The target is a NUDIX domain-containing protein from Bacteroidota.

Target sequence: MERAPQFNVRVYGLLIDSARRVLVSDEFIRGAYFTKFPGGGLEFGEGTRDCLKREFMEETGLDVQIGSHIYTTDFFQISAFNNKDQIISIYYFVHAAEPVNLVTHHVPFAFEPWQVADNNGTAEAFRWIGWDELTVDTVSLPIDKVVVSIVTSGQVTLPWE

Starting minibinder sequence: GVTPEHLRGLAFAVKSSLRRAIRFLFEEFGLNPRERDAFARLLSRLILEGRTSKEIAEEAAKKMKNKPEFIREN

Predicted structure:
């Protein structure tokens, strides 16, 4: 029997440093390129803030502090990757001790050829985006564009305010 | 044990991302949350130091062979 559709809760973070730069992840996902905020799927047995701490540790090696909630999706969305599961996305501000010890790049999608040679594979590379340069075009997915609109339009208190 | 195939697989995963490398270790050896964090910190540090993927895989394998002591210290 085909498995039943499931809820898939995903948690993402806007890590902003003292220079007001936000961290984004350039990702190659099975032949396609996306710029997203770091994060991932909620696992059974953890809260959403614990999930985001775990995701940042796994993706970046950073111990982070989870700040205030930004947004939780309130509209129906289906996973673009399996066309079956319903997605709920949750966003927080994130802080890390400085200096932030992470390899980052100055150009989008700074991948070596072998990182993207397999159209069934994945790869990640990180960039800092200055707050004044952050726009809805910085990120690839519709839900991430909504979050950028929220944080750049005065709808939420920013971490330095 | 850690085989030559494990070393090659981990080195390939490191070239992709830290997340891929940690997933490889979890899938092949099973890691609890504390162990996952300890290996993530180790791999992240070695990547930041500019080590090659082969060197990183060998160091991770070394720590995996002596996991209880490594975890106790980290």
């Amino acid at each position: 029997m085909e498995r039943a559709p499931q809820f898939n809760v995903r948690v993402y973070g806007l890590l902003i440093d003292s220079a007001r730069r936000v961290l984004v992840s350039d990702e190659f996902i099975r032949g396609a390129y996306f710029t997203k905020f770091p994060g991932g799927g909620l696992e059974f047995g953890e809260g959403t803030r614990d999930c985001l701490k775990r995701e940042f540790m796994e993706e970046t090696g950073l111990d982070v502090q989870i700040g205030s909630h930004i947004y939780t999706t309130d509209f129906f969305q289906i996973s673009a990757f399996n066309n079956k599961d319903q997605i709920i996305s949750i966003y927080y501000f994130v802080h890390a001790a400085e200096p932030v010890n992470l390899v980052t790049h100055h150009v989008p999608f700074a991948f070596e050829p072998w990182q993207v040679a397999d159209n069934n594979g994945t790869a990640e590379a990180f960039r800092w985006i200055g707050w004044d340069e952050l726009t809805v075009d910085t990120v690839s997915l519709p839900i991430d564009k909504v979050v950028v609109s929220i944080v750049t339009s005065g709808q939420v208190t920013l971490p330095w305010e | 044990g850690v085989t030559p195939e494990h070393l090659r697989g981990l080195a390939f995963a490191v070239k992709s991302s830290l997340r891929r490398a940690i997933r490889f270790l979890f899938e092949e050896f099973g890691l609890n949350p504390r162990e996952r964090d300890a290996f993530a910190r180790l791999l992240s540090r070695l990547i930041l130091e500019g080590r090659t993927s082969k060197e990183i895989a060998e160091e991770a394998a070394k720590k995996m062979k002596n996991k209880p002591e490594f975890i106790r210290e980290n």

All structures and binding outcomes described here were computed rather than measured.

## Step 1: R19G

The edit examined was R19G, and predicted binding worsened greatly. Arg19, in the binder's second helix, had formed salt bridges with target Glu55, Glu59 and Glu124 and hydrogen bonds to the backbone of Gly39 and Glu58. With glycine, the binder could not be placed reliably, suggesting that the starting design depended on this positive side chain among the target's acids.

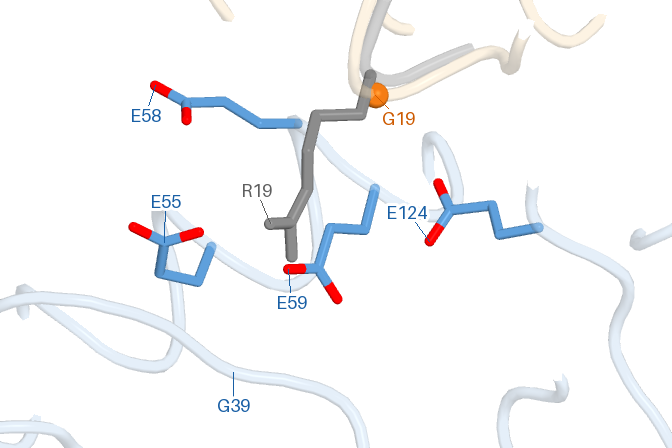
R19G, with the old side chain in gray, the new residue in orange, and target Gly39, Glu55, Glu58, Glu59 and Glu124 in blue. These views use one predicted model apiece and draw its polar contacts as dashes; only those that persist from model to model count as bonds in the text.

## Step 2: D37V

When D37V was applied, predicted binding rose sharply, and the edit was carried forward. Asp37, in the binder's third helix, had rested against target Met57, whereas valine packed against both Met57 and Arg54. A nonpolar side chain probably suited the methionine and the arginine's hydrocarbon stem better than a carboxylate did. Elsewhere, binder Arg19 traded its salt bridge with target Glu55 for one with Glu27.

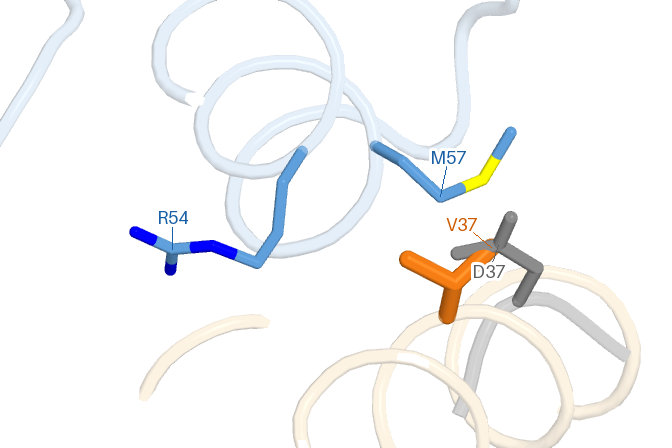
D37V beside target Arg54 and Met57.

## Step 3: R36H and S44Y

As for R36H with S44Y, the variant was predicted to bind far more loosely. In the binder's third helix, Arg36 had paired with target Glu43 and Glu58, while binder Ser44 grazed target Thr60 and Gly61. No dependable binding arrangement emerged. The shorter, mostly neutral histidine may have lost the salt bridges, or tyrosine may have been too bulky; their effects could not be separated.

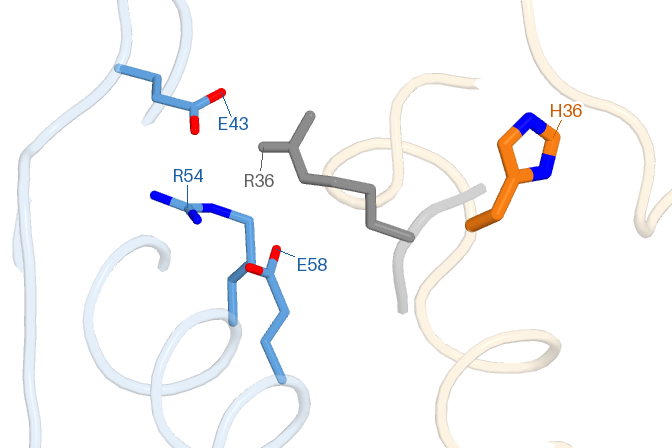
R36H, laid onto the earlier design's pose, with target Glu43, Arg54 and Glu58.

## Step 4: R41Y

Versus the best design so far, R41Y was predicted to bind worse. Arg41, in the binder's third helix, had both packed against target Met57 and formed a salt bridge with Asp63. Tyrosine preserved the packing but offered no positive charge, which probably explained the decline.

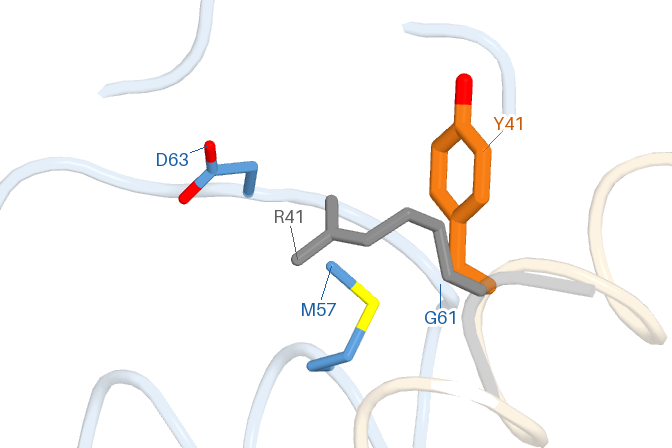
R41Y with target Met57, Gly61 and Asp63.

## Step 5: S44N and M64I

Here the edits were S44N and M64I, and modelled binding worsened. Binder Asn44 lay against target Gly61 and hydrogen-bonded to its backbone, while position 64, in the binder's fourth helix, made no lasting target contact before or after. Binder Ser16 gained packing with target Trp114 but lost a backbone hydrogen bond to Gln115. These mixed changes did not clearly implicate either edit.

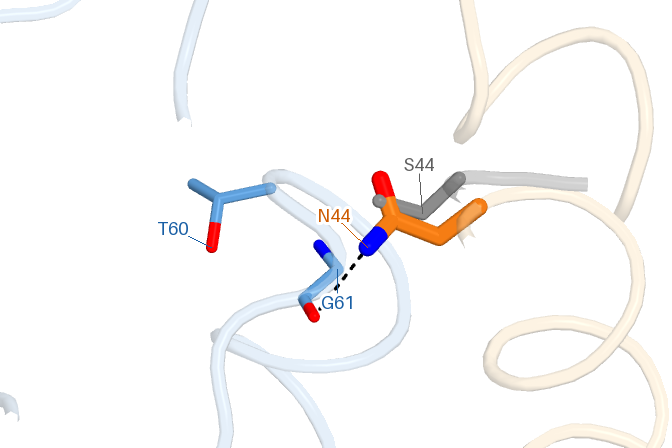
S44N beside target Thr60 and Gly61.

## Step 6: A61L

When A61L was applied, predicted binding stayed about level, and the edit was not kept. Neither alanine nor leucine at this position in the binder's fourth helix engaged the target steadily, so the added nonpolar surface presumably had little to offer the interface.

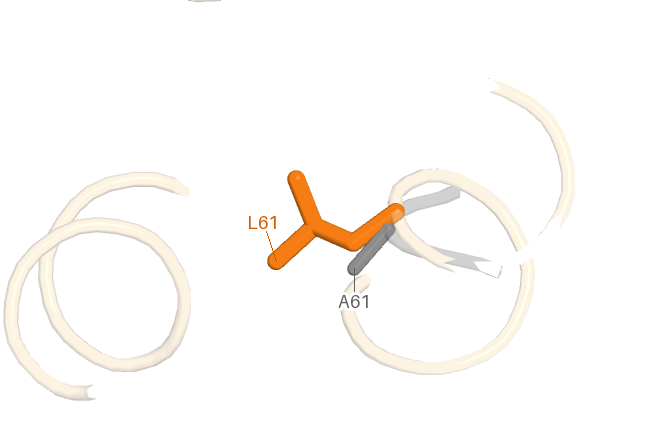
A61L, with no target residue close enough to be drawn.

## Step 7: R41F

In the case of R41F, the binder was expected to hold the target more loosely. Phenylalanine, like tyrosine, stayed against target Met57 but gave up the salt bridge to Asp63. An aromatic ring again appeared to replace only the nonpolar part of arginine's contribution.

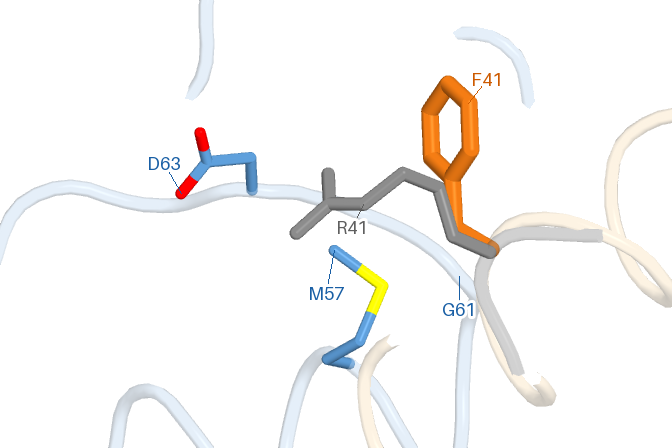
R41F with target Met57, Gly61 and Asp63.

## Step 8: R41P

Compared with the best design so far, R41P was computed to bind far worse. Proline also kept contact with target Met57 and lost Asp63, so those contacts did not explain the larger penalty. Proline lacks the backbone amide hydrogen that helices use for hydrogen bonding, and it may have strained the binder's third helix.

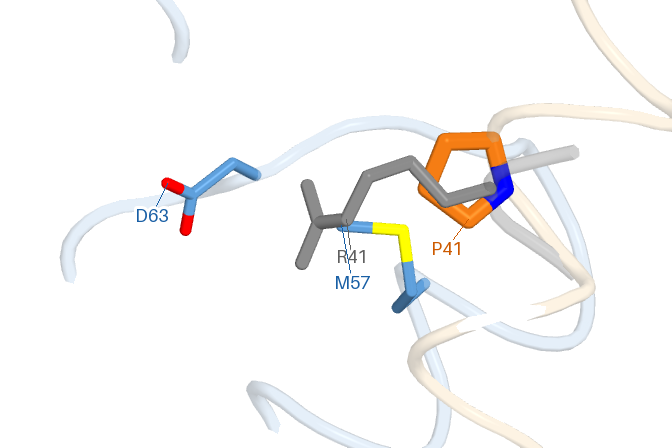
R41P with target Met57 and Asp63.

## Step 9: P33K

This step concerned P33K, and predicted binding improved. Pro33, in the binder's third helix, had only brushed target Glu43 and Arg54. Lysine packed against both, reached target Glu46 and hydrogen-bonded to the backbone of Phe44. Its length and positive charge plausibly suited this acidic loop. P33K joined D37V in the best design so far.

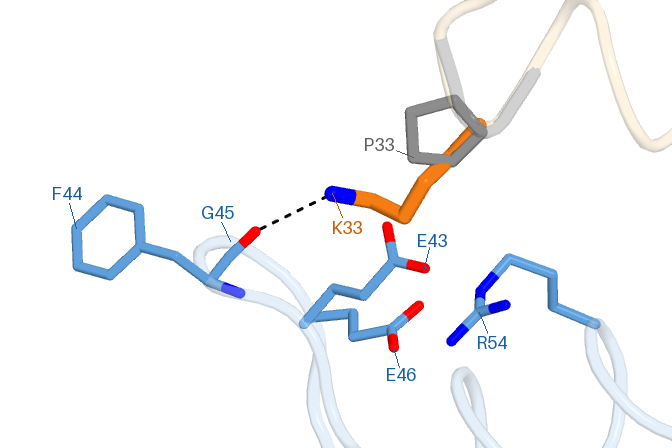
P33K with target Glu43, Phe44, Gly45, Glu46 and Arg54.

## Step 10: R36K and A40Q

When R36K and A40Q were applied together, predicted binding fell steeply. Binder Arg36 had bridged target Glu43 and Glu58, and binder Ala40, a helical turn away, had sat against target Met57. The variant's placement was uncertain. Lysine retained the charge without arginine's reach or broad hydrogen-bonding group, and glutamine may have crowded the methionine. Either edit, or both, could have been responsible.

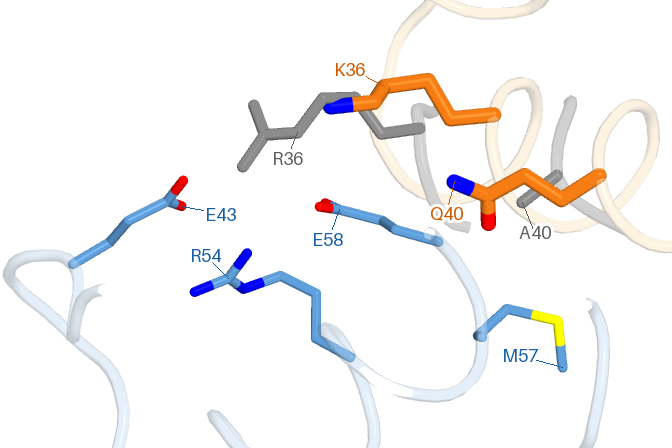
R36K and A40Q with target Glu43, Arg54, Met57 and Glu58.

## Step 11: S44A

As for S44A, the prediction was looser binding. Binder Ser44 had only light contact with target Thr60 and Gly61, and alanine packed against Gly61. Removing the hydroxyl made the position less polar, but the contacts gave no clear reason for the loss.

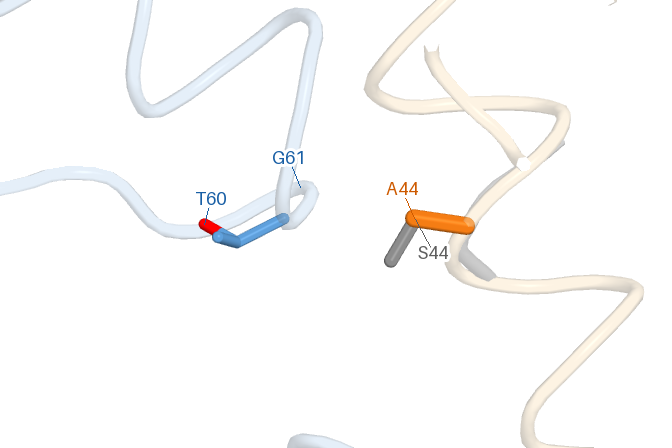
S44A beside target Thr60 and Gly61.

## Step 12: R20F

Versus the best design so far, R20F was predicted to bind about equally well and was not adopted. Arg20, in the binder's second helix, had hydrogen-bonded to the backbone of target Thr122, which phenylalanine merely skimmed. That bond apparently contributed little.

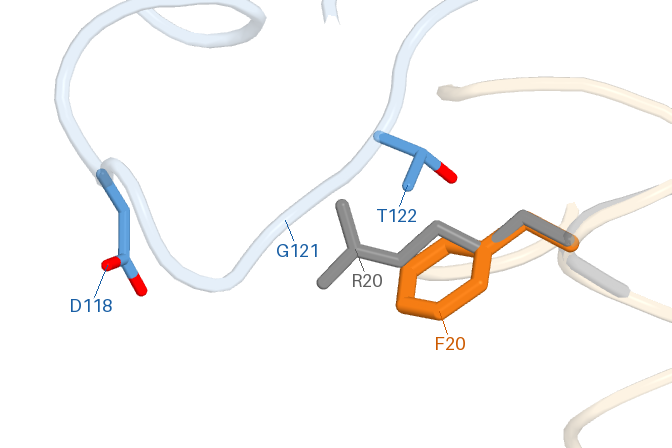
R20F with target Asp118, Gly121 and Thr122.

## Step 13: R20H

The edit considered here was R20H, and modelled binding held. Histidine hydrogen-bonded to target Thr122 and packed against it and Ala123, but binder Ser16 and Ser17 lost contacts with target Gln115 and Glu124, respectively. Gains and losses may have balanced, and the binder kept Arg20.

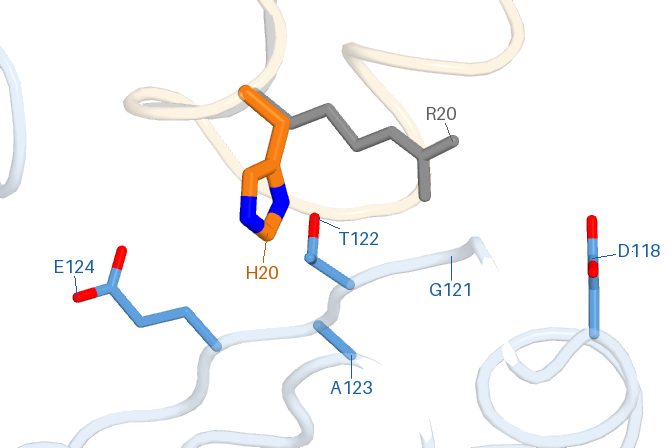
R20H with target Asp118, Gly121, Thr122, Ala123 and Glu124.

## Step 14: R19G and R20A

When R19G and R20A were applied together, predicted binding went up, and both were carried forward. Binder Arg19 surrendered its salt bridges to target Glu27, Glu59 and Glu124, and the small replacements hardly reached the target. However, binder Ser16 gained packing against target Trp114 and a hydrogen bond to Gln115, while binder Ser17 gained a hydrogen bond to target Glu124.

Removing both long side chains may have let the neighboring segment settle more favorably. R19G alone had fared far worse in the starting design, but R20A, D37V and P33K now accompanied it, so the reversal could not be assigned to any single edit.

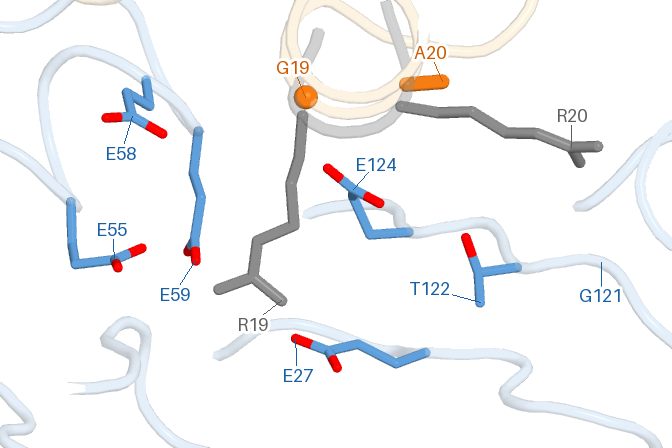
R19G and R20A with target Glu27, Glu55, Glu58, Glu59, Gly121, Thr122 and Glu124.

## Step 15: K33N

In the case of K33N, the binder was predicted to bind more loosely. Asparagine hydrogen-bonded to target Glu43 and Glu46 and still met Arg54, but it lost lysine's packing against the glutamates and its bond to the Phe44 backbone. A short, neutral amide seemed a poorer match for this loop.

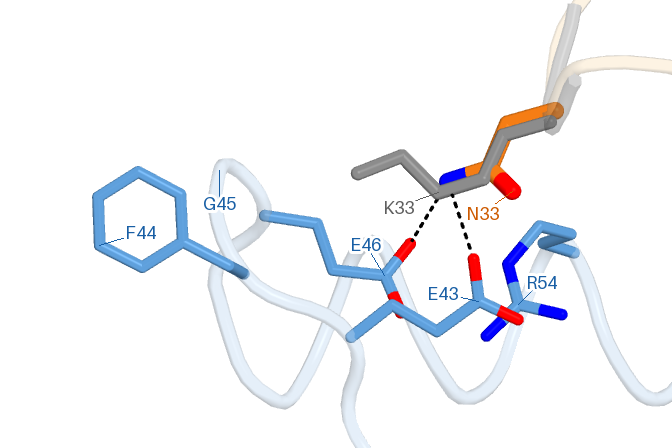
K33N with target Glu43, Phe44, Gly45, Glu46 and Arg54.

## Step 16: S44N

Against the best design so far, S44N alone was computed to bind about as well and was not kept. Asparagine again packed against target Gly61 and bonded to its backbone, without evident benefit. This cast some suspicion on M64I in step 5, although the binder had since changed elsewhere.

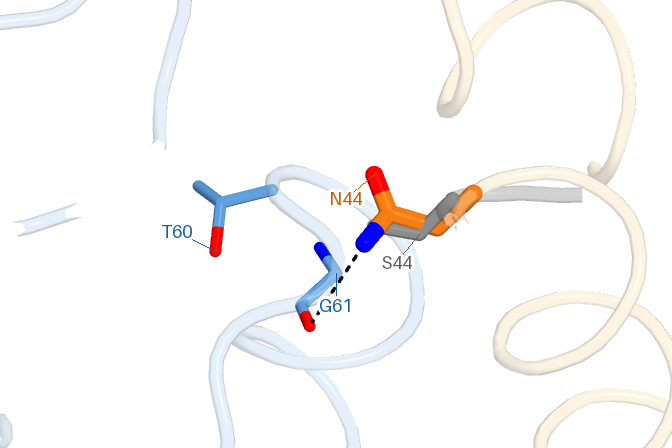
S44N with target Thr60 and Gly61.

## Step 17: K33H

This step examined K33H, and predicted binding worsened. Histidine kept the packing against target Glu43, Glu46 and Arg54 and hydrogen-bonded to the glutamates, but lost the bond to the Phe44 backbone. Binder Ser16, Ser17 and Arg23 also lost polar contacts. As with asparagine, new hydrogen bonds apparently could not replace lysine's charge and reach.

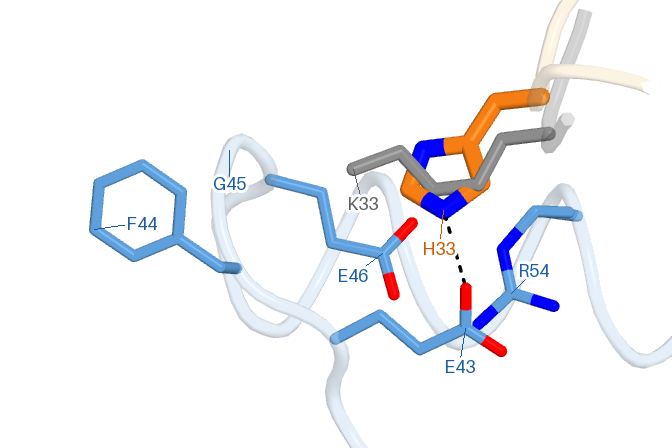
K33H with target Glu43, Phe44, Gly45, Glu46 and Arg54.

## Step 18: K15I and K33H

When K15I and K33H were combined, predicted binding dropped sharply. Ile15, in the binder's first helix, kept lysine's contact with target Trp114 and added a backbone hydrogen bond to Gln115, but binder Phe12 and Ser16 lost their packing against that tryptophan. Binder His33 again lacked the bond to target Phe44. Since K33H alone had cost less, K15I probably added harm, perhaps because its branched side chain disturbed the packing around target Trp114.

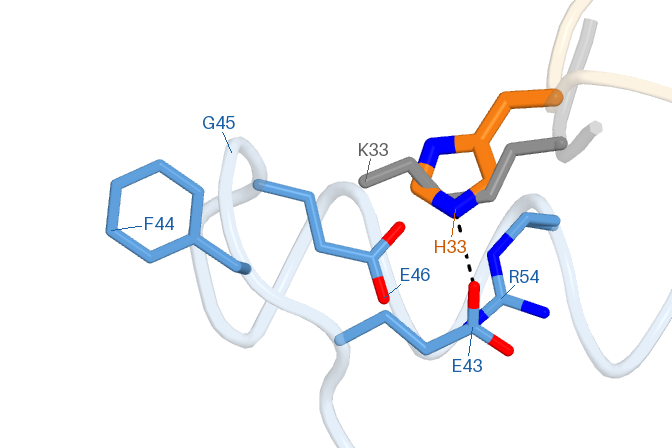
K33H beside target Glu43, Phe44, Gly45, Glu46 and Arg54.

## Step 19: L18N and R41Q

As for L18N with R41Q, the prediction was far looser binding. Leu18, in the binder's second helix, had lain against target Glu58 and Thr60, and binder Arg41 had engaged target Met57 and Asp63. No trustworthy model of the complex resulted. Losing leucine's nonpolar surface and arginine's charge may both have mattered, but neither edit was tested alone.

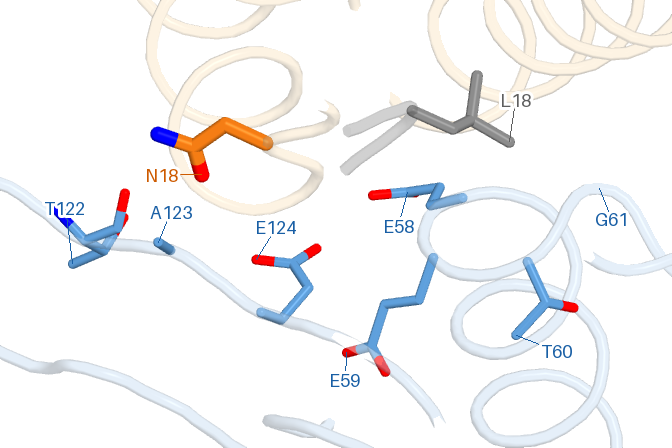
L18N, laid onto the earlier design's pose, with target Glu58 to Gly61 and Thr122 to Glu124.

## The overall best design

The best design came from step 14. It carried R19G, R20A, P33K and D37V, and it was predicted to bind far better than the start, with a confidently modelled interface.

Final sequence: GVTPEHLRGLAFAVKSSLGAAIRFLFEEFGLNKRERVAFARLLSRLILEGRTSKEIAEEAAKKMKNKPEFIREN

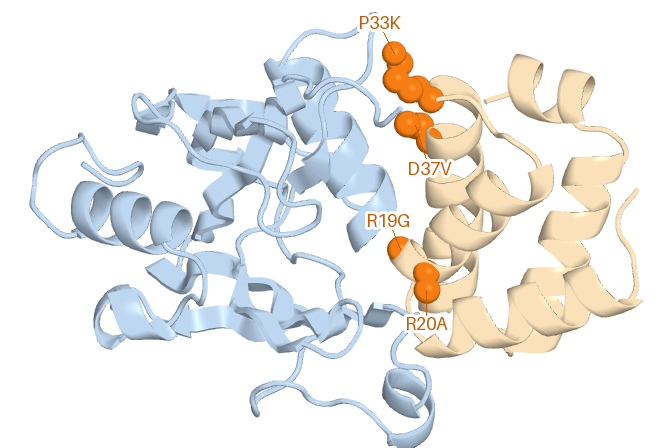
The whole final complex, with the target in pale blue, the binder in pale orange and the side chains that differ from the start as orange spheres.

The predictions favored a binder whose third helix combined compact nonpolar residues with long positive ones on either side. Binder Val37 and Ala40 covered target Arg54 and Met57. Flanking them, binder Lys33 reached the target loop from Glu43 to Glu46, binder Arg36 paired with target Glu43 and Glu58, and binder Arg41 paired with target Asp63.

Elsewhere, binder Phe12, Lys15 and Ser16 gathered around target Trp114, the binder's nonpolar Leu18 and Ile22 lay against target Glu58, and its polar Ser17 and Arg23 engaged target Glu124. Small residues at binder positions 19 and 20 were favored as a pair, in a design already carrying Lys33 and Val37. The evidence for binder Leu18, Arg36 and Ala40 was less direct, because each was changed only alongside another residue.

On the binder, the predictions argued against aspartate at 37, aromatic residues or especially proline at 41, shorter substitutes for lysine at 33, alanine at 44 and probably isoleucine at 15. They favored side chains matched to the local surface in charge and reach, and gave no consistent reward for simply adding a hydrogen bond.